Reading substitutions in a nanobody against 4-oxalocrotonate tautomerase

The target is 4-oxalocrotonate tautomerase from Oscillospiraceae.

Target sequence: MPFIDVKASCEITSEQELRLKEALGEAIARIPGKSESRLMLCFQDNMRMWYAGKDDGPTVMVHTAIYGTTTADAVEDFGQAAVGLMREVLGAKNVYLRMSQGTDWAF

Starting nanobody (VHH), numbered sequentially along the chain, not by an antibody scheme: EVQLVESGGGLVQAGGSLRLSCAASGSISDTLLAGWYRQAPGKQRVVVASIFGSGRTYYSNSVKGRFTISRDNAKNTVYLQMNSLKPEDTAVYYCWLLSYSGSSYWGQGTQVTVSS

Structure prediction before any mutation:
Amino acid sequence: MPFIDVKASCEITSEQELRLKEALGEAIARIPGKSESRLMLCFQDNMRMWYAGKDDGPTVMVHTAIYGTTTADAVEDFGQAAVGLMREVLGAKNVYLRMSQGTDWAF
Amino acid sequence: EVQLVESGGGLVQAGGSLRLSCAASGSISDTLLAGWYRQAPGKQRVVVASIFGSGRTYYSNSVKGRFTISRDNAKNTVYLQMNSLKPEDTAVYYCWLLSYSGSSYWGQGTQVTVSS
């Protein structure tokens, strides 16, 4: 059960959102035991964001929460794909991705 | 380290067809997202079509129903079949690829010119 939360300082057009949604659904499968079938996505655009004291973005923060745990290699693989996706589809200059892991979920 | 080379562009009359090819110098099986962008003179480069690792596709509204993207992993090639071409399709067409490693690659572009 993965949740991916994308916050962007730039606009995310409907075209960009569809491409991100499809590509993130494919990328999450790089984490063993995860798939698009239980993926929840959230997109927030036009956010007021600062990085290194500057607001000259575009800036994107990606938070991925997963049920359970995974390997450091799986985190890196997913992170590289997702960070690359934000840079190439949204034109992001600054991108962080953080993964939180654990079993304290209700559903 | 993947190089992309487009071919198949040219001059065609409105209503005609062209098939673009994008040959990659290495395997494209590790591709998260590949596709075609186009840039008309004085305009920004915009997405035309995308193909995902799963084979699912996306088309911009301006080309949906007229263009078809496909790929052949054995030949490391991405294709764009362009039918019912219009003068507004005139642009330089760029092949683009994003790998799962987060690396992106662009071709040098191929000119498509549609005369009325």
């Amino acid at each position: 059960m993965p949740f991916i939360d994308v916050k962007a300082s730039c606009e995310i057009t409907s075209e960009q959102e569809l491409r991100l949604k499809e590509a993130l659904g494919e990328a999450i499968a790089r984490i063993p035991g995860k798939s698009e079938s239980r993926l929840m996505l959230c997109f927030q655009d036009n956010m007021r964001m600062w990085y290194a004291g500057k607001d000259d973005g575009p800036t994107v923060m990606v938070h991925t929460a997963i049920y359970g745990t995974t390997t450091a290699d799986a985190v890196e693989d997913f992170g590289q794909a997702a960070v690359g996706l934000m840079r190439e589809v949204l034109g992001a200059k600054n991108v962080y991705l953080r993964m939180s892991q654990g079993t304290d979920w209700a559903f | 380290e993947v190089q992309l080379v487009e071919s198949g562009g040219g001059l065609v009359q409105a209503g005609g067809s062209l098939r673009l090819s994008c040959a990659a110098s290495g395997s494209i099986s590790d591709t998260l997202l590949a596709g075609w962008y186009r840039q008309a003179p004085g305009k920004q480069r915009v997405v035309v079509a995308s193909i995902f690792g799963s084979g699912r596709t996306y088309y911009s509204n301006s080309v949906k129903g007229r263009f078809t993207i496909s790929r052949d992993n054995a030949k490391n090639t991405v294709y764009l079949q362009m039918n019912s071409l219009k003068p507004e399709d005139t642009a330089v067409y760029y092949c683009w690829l994003l790998s799962y490693s987060g690396s992106s690659y662009w071709g040098q572009g191929t000119q498509v010119t549609v005369s009325s």

Every structure and every binding outcome here comes from computation; none has been measured in the laboratory.

1. Q: The starting nanobody is the first reference. Leu98 is in CDR3, the third binding loop. How does the L98F substitution, which swaps a branched aliphatic side chain for an aromatic ring, affect binding?
A: The mutant is much less likely to bind, by the model, so the reference stays as it is. In the reference, binder Leu98 lies against target Gly84 and Leu85. Phe98 keeps both neighbors and also reaches target Glu88, while binder Leu32, Phe52 and Tyr58 each lose a contact elsewhere. A likely reason is that the larger ring fits less well here, at the expense of contacts around it.

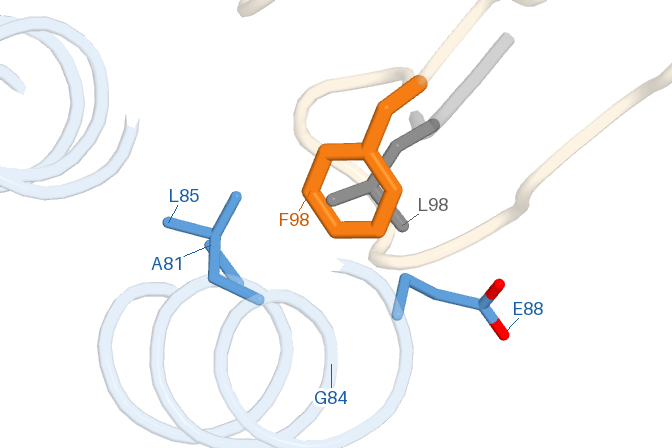
L98F in close-up, with the old side chain in gray, the new one in orange, and target residues Ala81, Gly84, Leu85 and Glu88 in blue. Only one of the repeated predictions is pictured each time, with dashes for its possible hydrogen bonds; the text goes by what most predictions agree on, which may be fewer bonds.

2. Q: Tyr58 is in CDR2. What does Y58R do, putting a long, positively charged side chain in place of an aromatic one?
A: By the model, this mutant is less likely to bind, and the reference is unchanged. Tyr58 touches target Glu15, Leu18 and Arg19. Arg58 keeps Leu18 and forms a salt bridge with target Glu22, but it also comes close to target Lys21, which carries the same charge. That repulsion may offset the new salt bridge. Contacts from binder Leu32 and Tyr100 to target Ala81 disappear as well.

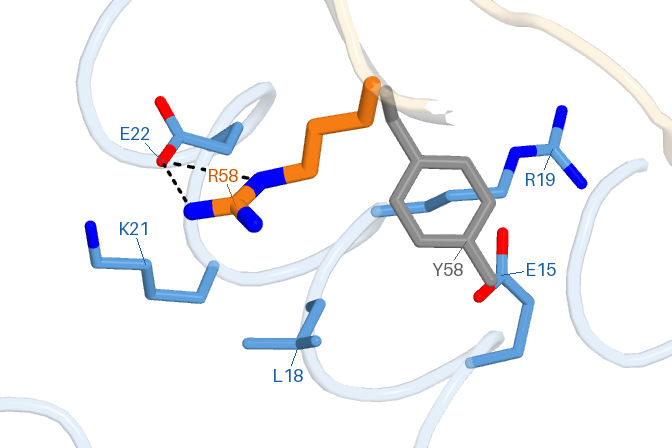
Y58R in close-up, with target residues Glu15, Leu18, Arg19, Lys21 and Glu22.

3. Q: Ser101 is in CDR3. Does S101N, which exchanges one small polar side chain for a somewhat larger one, change the picture?
A: Hardly: the model rates the mutant about as likely to bind as the reference, which is kept. Serine only grazes target Gln80, and asparagine does the same. With so little contact before or after, a neutral result is unsurprising.

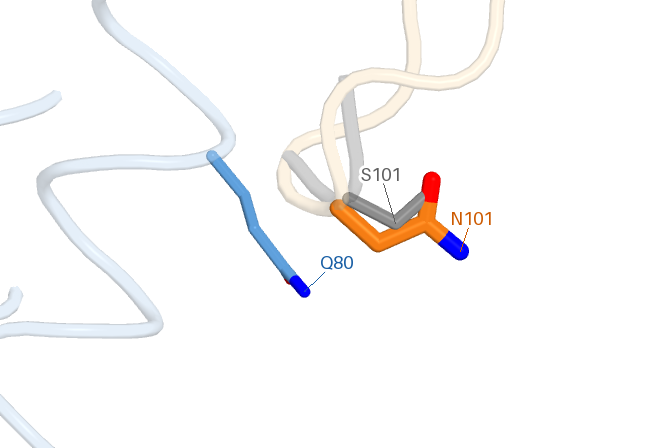
S101N in close-up, with target residue Gln80.

4. Q: Ser104 is near the end of CDR3. What follows from S104D, which brings in a negative charge?
A: The mutant is much less likely to bind, by the model, and the reference stays. Serine hydrogen-bonds to target Glu88 and rests against it. For the aspartate version the model settles on no reliable placement, so there are no new contacts to compare. The probable cause is charge: Asp104 would put a negative group beside the negative Glu88.

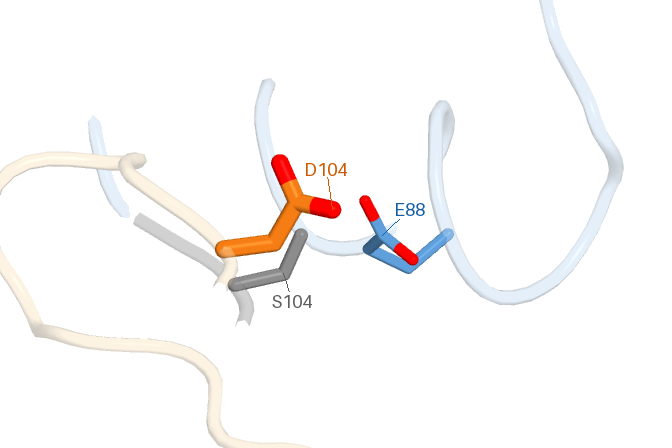
S104D in close-up, with target residue Glu88.

5. Q: Back at position 58 in CDR2, what does Y58Q do, replacing tyrosine with a smaller side chain that is polar and uncharged?
A: This mutant is more likely to bind, by the model, and becomes the new reference. The contacts alone would not suggest it: Gln58 keeps target Leu18 but loses Glu15 and Arg19, and binder Val47 also lets go of Glu15. Perhaps a neutral polar group suits this charged stretch of the target, since it avoids the repulsion from Lys21 that arginine meets.

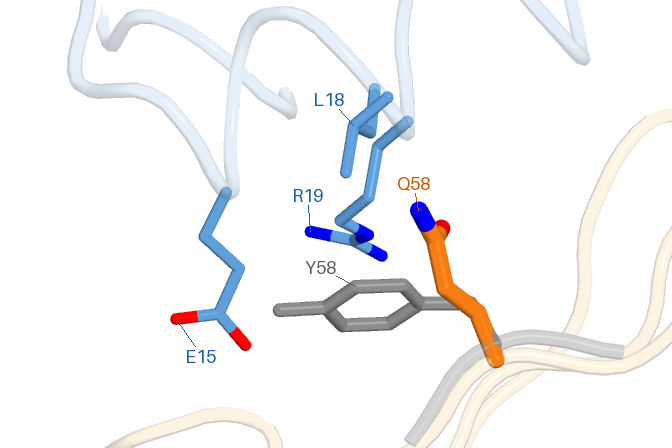
Y58Q in close-up, with target residues Glu15, Leu18 and Arg19.

6. Q: Gly53 is in CDR2 and has no side chain. What happens with G53R, which adds a long, positively charged one?
A: Binding becomes much less likely, by the model, so Gly53 remains in the reference. The backbone of residue 53 hydrogen-bonds to target Glu26 both before and after, and the arginine side chain adds no listed contact, not even a salt bridge with that glutamate. The contacts do not explain the size of the drop; the sheer bulk of arginine in place of glycine is one possibility.

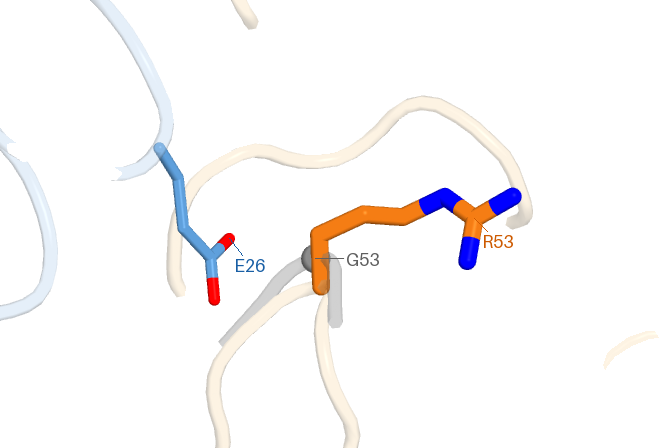
G53R in close-up, with target residue Glu26.

7. Q: Leu33 is in CDR1. What does L33Y do, bringing in an aromatic ring with a hydroxyl group?
A: The model makes this mutant much less likely to bind, and the reference is retained. Leu33 sits only at the fringe of target Arg19, Leu85 and Val89. Tyr33 lies against Arg19 and hydrogen-bonds to it, yet other links vanish: binder Leu32 to Leu85, Ser50 to Arg19, and the Gly53 backbone to Glu26. The larger side chain probably disturbs its neighbors more than its own new contacts repay.

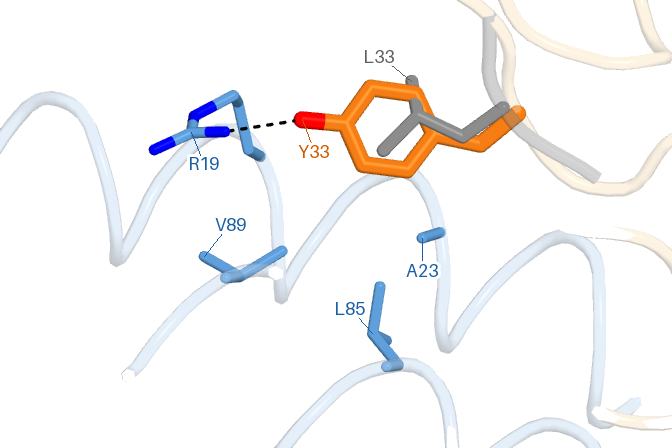
L33Y in close-up, with target residues Arg19, Ala23, Leu85 and Val89.

8. Q: L33F places a similar ring at the same CDR1 position, without the hydroxyl. Is the outcome different?
A: No, this mutant too is much less likely to bind, by the model, and the reference does not change. Phe33 lies against target Arg19, and the same three links are lost: Leu32 to Leu85, Ser50 to Arg19, and the Gly53 backbone to Glu26. As the result holds with or without the hydroxyl, the size of the ring is the likelier problem.

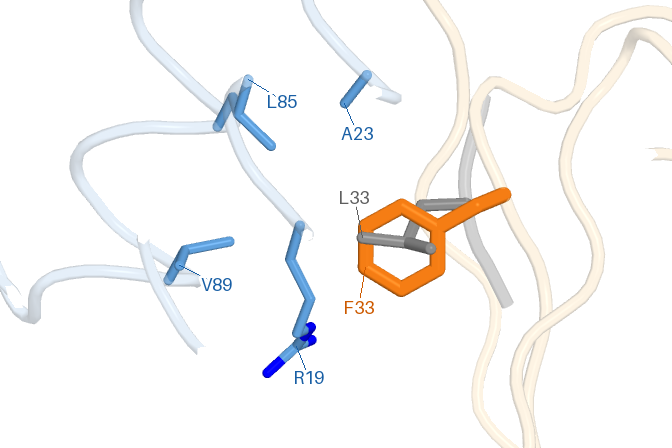
L33F in close-up, with target residues Arg19, Ala23, Leu85 and Val89.

9. Q: Next door in CDR1 is Leu32. What is the effect of L32Y, which makes this side chain larger, aromatic and partly polar?
A: A much lower likelihood of binding, by the model; the reference keeps its leucine. Leu32 nestles against target Ala23, Ala81 and Leu85, all nonpolar. The model gives no trustworthy position for the tyrosine version, so its contacts cannot be read. A bulky ring may simply be too large for a place that leucine fills.

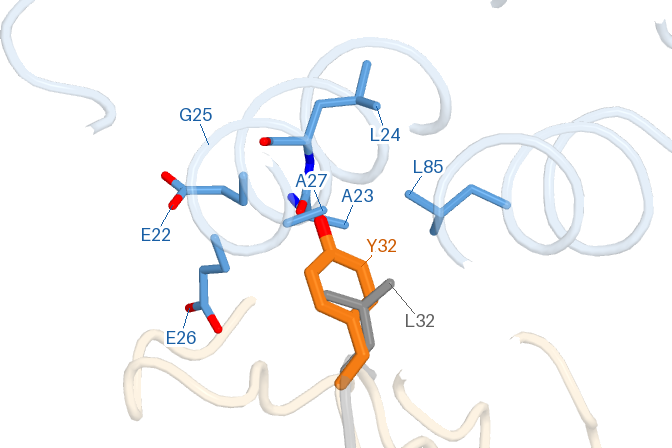
L32Y in close-up, the variant laid onto the earlier design's pose, with target residues Glu22, Ala23, Leu24, Gly25, Glu26, Ala27 and Leu85.

10. Q: And L32F, at the same position, with a ring that is entirely nonpolar?
A: Again the mutant is much less likely to bind, by the model, and the reference stands. Phe32 keeps target Ala23, Ala81 and Leu85 and adds Ala27, and binder Tyr100 gains Ala81. One link is lost, the hydrogen bond from the Gly53 backbone to target Glu26. More contact does not mean a better prediction here, and since both rings fare badly, size again seems the likeliest reason.

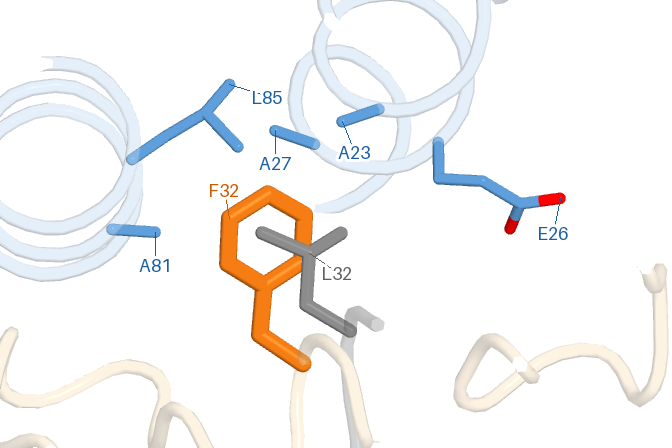
L32F in close-up, with target residues Ala23, Glu26, Ala27, Ala81 and Leu85.

11. Q: Phe52 is in CDR2. What does F52L do, replacing the ring with a smaller aliphatic side chain?
A: It leaves the mutant less likely to bind, by the model, so phenylalanine stays in the reference. Phe52 rests against target Arg19, Glu22 and Ala23. Leu52 keeps the last two and picks up Glu26, but loses Arg19, and the hydrogen bond from binder Ser50 to Arg19 goes too. The weakened hold on Arg19 is a reasonable explanation.

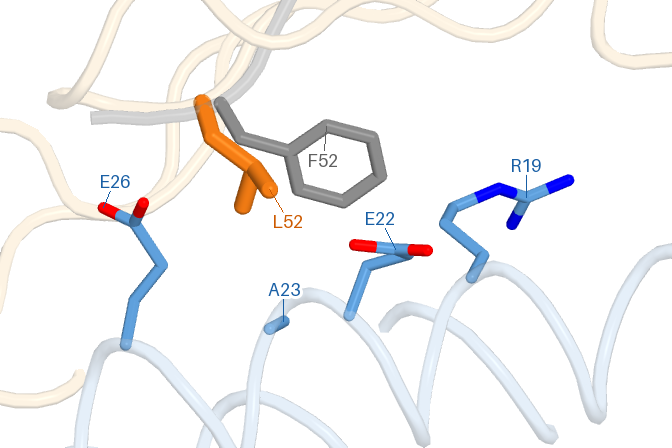
F52L in close-up, with target residues Arg19, Glu22, Ala23 and Glu26.

12. Q: Arg56 is in CDR2. What does R56I do, exchanging a charged side chain for a nonpolar one?
A: The mutant comes out more likely to bind, by the model, and is the new reference. This is surprising on contacts: Arg56 forms salt bridges with target Glu22, Glu26 and Glu36, whereas Ile56 only lies against Glu22. The backbone link between binder Tyr100 and target Ala81 is lost as well. Salt bridges in water can repay little, because both charges must give up water to pair; that may apply here, but the contacts do not show it.

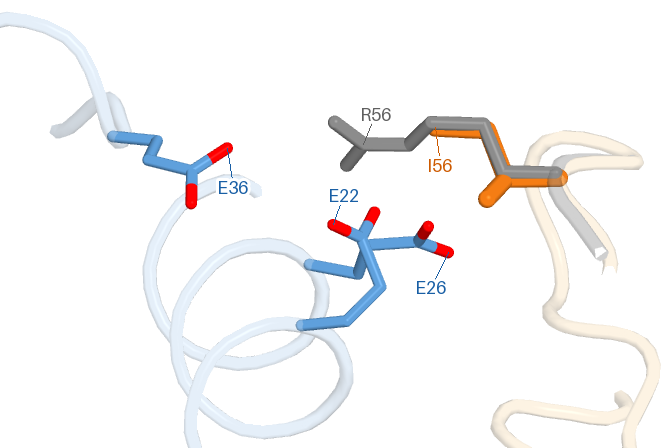
R56I in close-up, with target residues Glu22, Glu26 and Glu36.

13. Q: Gly102 is in CDR3. What does G102Y do, setting a large aromatic side chain where there is none?
A: The mutant is much less likely to bind, by the model, and the reference is kept. Glycine makes only slight contact with target Gln80 and Ala81. Tyr102 touches Gln80, Val83, Gly84 and Arg87, and hydrogen-bonds to Arg87. These gains evidently do not decide the result; the loop may depend on glycine's small size and flexibility.

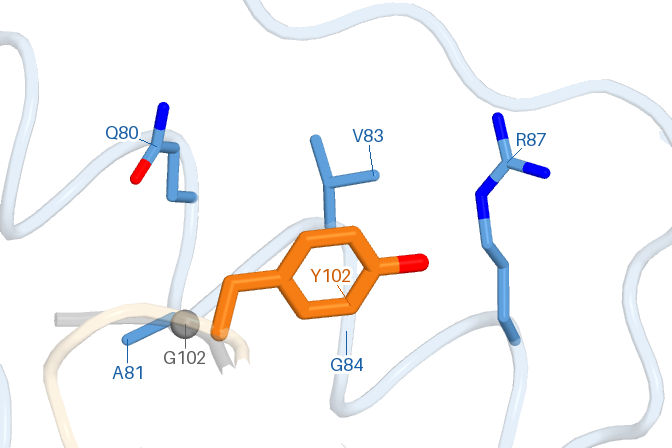
G102Y in close-up, with target residues Gln80, Ala81, Val83, Gly84 and Arg87.

14. Q: What does F52Y do in CDR2, keeping the ring at position 52 but adding a hydroxyl group?
A: It makes binding much less likely, by the model, and the reference still carries Phe52. In the current reference, Phe52 touches target Arg19, Glu22, Ala23 and Glu26. Tyr52 keeps all but Arg19, and the hydrogen bond from the Gln58 side chain to the backbone of target Leu18 disappears. Leucine at this position also gives up Arg19, so losing that contact is a plausible shared cause.

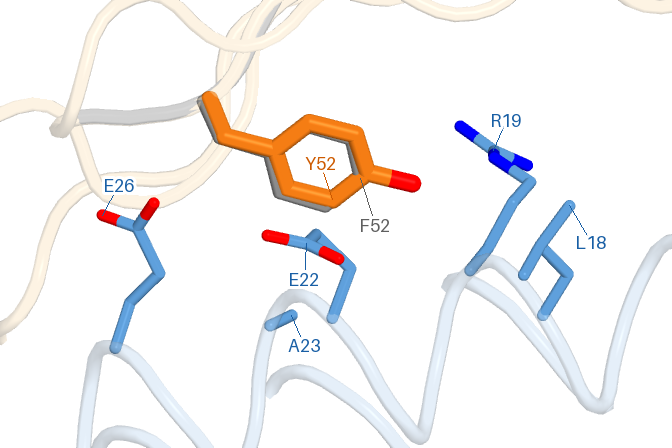
F52Y in close-up, with target residues Leu18, Arg19, Glu22, Ala23 and Glu26.

15. Q: Ser99 is in CDR3. What does S99T do, adding a single methyl group?
A: With threonine, the mutant is more likely to bind, by the model, and it becomes the reference. Ser99 has no lasting contact with the target, and Thr99 comes only marginally near target Ala81. Elsewhere, binder Gln58 now touches Arg19 and Ser101 touches Asp77. The benefit may be indirect, through the shape of the loop, but the contacts do not settle it.

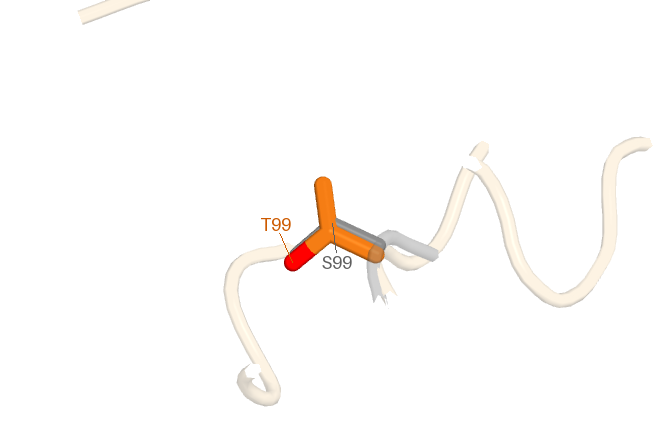
S99T in close-up, with no target residue close enough to be drawn.

16. Q: Tyr100 is in CDR3. What does Y100L do, removing the aromatic ring?
A: The mutant is less likely to bind, by the model, and the reference keeps its tyrosine. Tyr100 lies against target Ala27 and Arg30. Leu100 retains only Arg30, and the contact between binder Ser101 and target Asp77 is lost. An aromatic ring can pair well with a positive charge such as that of Arg30, which leucine cannot match.

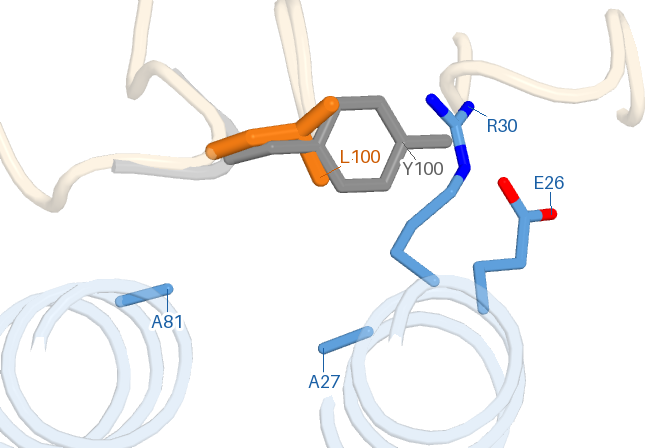
Y100L in close-up, with target residues Glu26, Ala27, Arg30 and Ala81.

The overall best is the last reference, which carries Y58Q/R56I/S99T. By the model, it is much more likely to bind than the starting nanobody.

Final sequence: EVQLVESGGGLVQAGGSLRLSCAASGSISDTLLAGWYRQAPGKQRVVVASIFGSGITQYSNSVKGRFTISRDNAKNTVYLQMNSLKPEDTAVYYCWLLTYSGSSYWGQGTQVTVSS

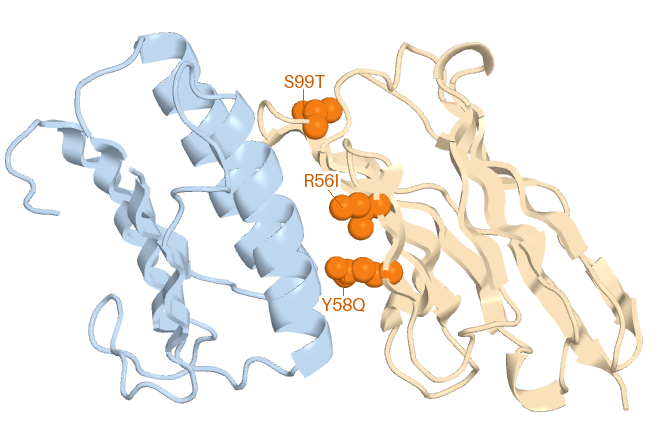
The whole final complex, with the target in pale blue, the binder in pale orange, and the side chains that differ from the start as orange spheres.

What this target wants from a binder

The predictions favor a close fit to a helical surface that mixes small nonpolar residues with many charges. At its center, binder Leu32 meets target Ala23, Ala27 and Leu85, while Leu98 meets Gly84 and Leu85. Both positions favor leucine; phenylalanine fares much worse at each, and so does tyrosine at 32. Leu33 touches little, yet neither ring is tolerated there.

Position 52 favors phenylalanine, whose contact with target Arg19 is lost with leucine and with tyrosine. Position 100 favors tyrosine over leucine, beside Ala27 and Arg30. Gly53 and Gly102 are best left as glycine, at least in preference to the large side chains tried.

Charge needs care. Near target Glu88, a negative charge at position 104 is disfavored. At 58, neutral glutamine is preferred to both tyrosine and arginine, and at 56, isoleucine is preferred to arginine despite the lost salt bridges. Threonine at 99 helps for reasons the contacts leave open, and position 101 accepts serine or asparagine about equally.

Other contacts in the final model are worth preserving, though no substitution tests them: Asp30 with target Arg30, Tyr37 and Ser50 with Arg19, Ser54 with Glu26, and Trp96 with Glu88.

The broader lesson is that added contacts are a poor guide by themselves. Several mutants gain them and are still predicted to bind less well, so check what a larger side chain does to its neighbors before counting what it touches.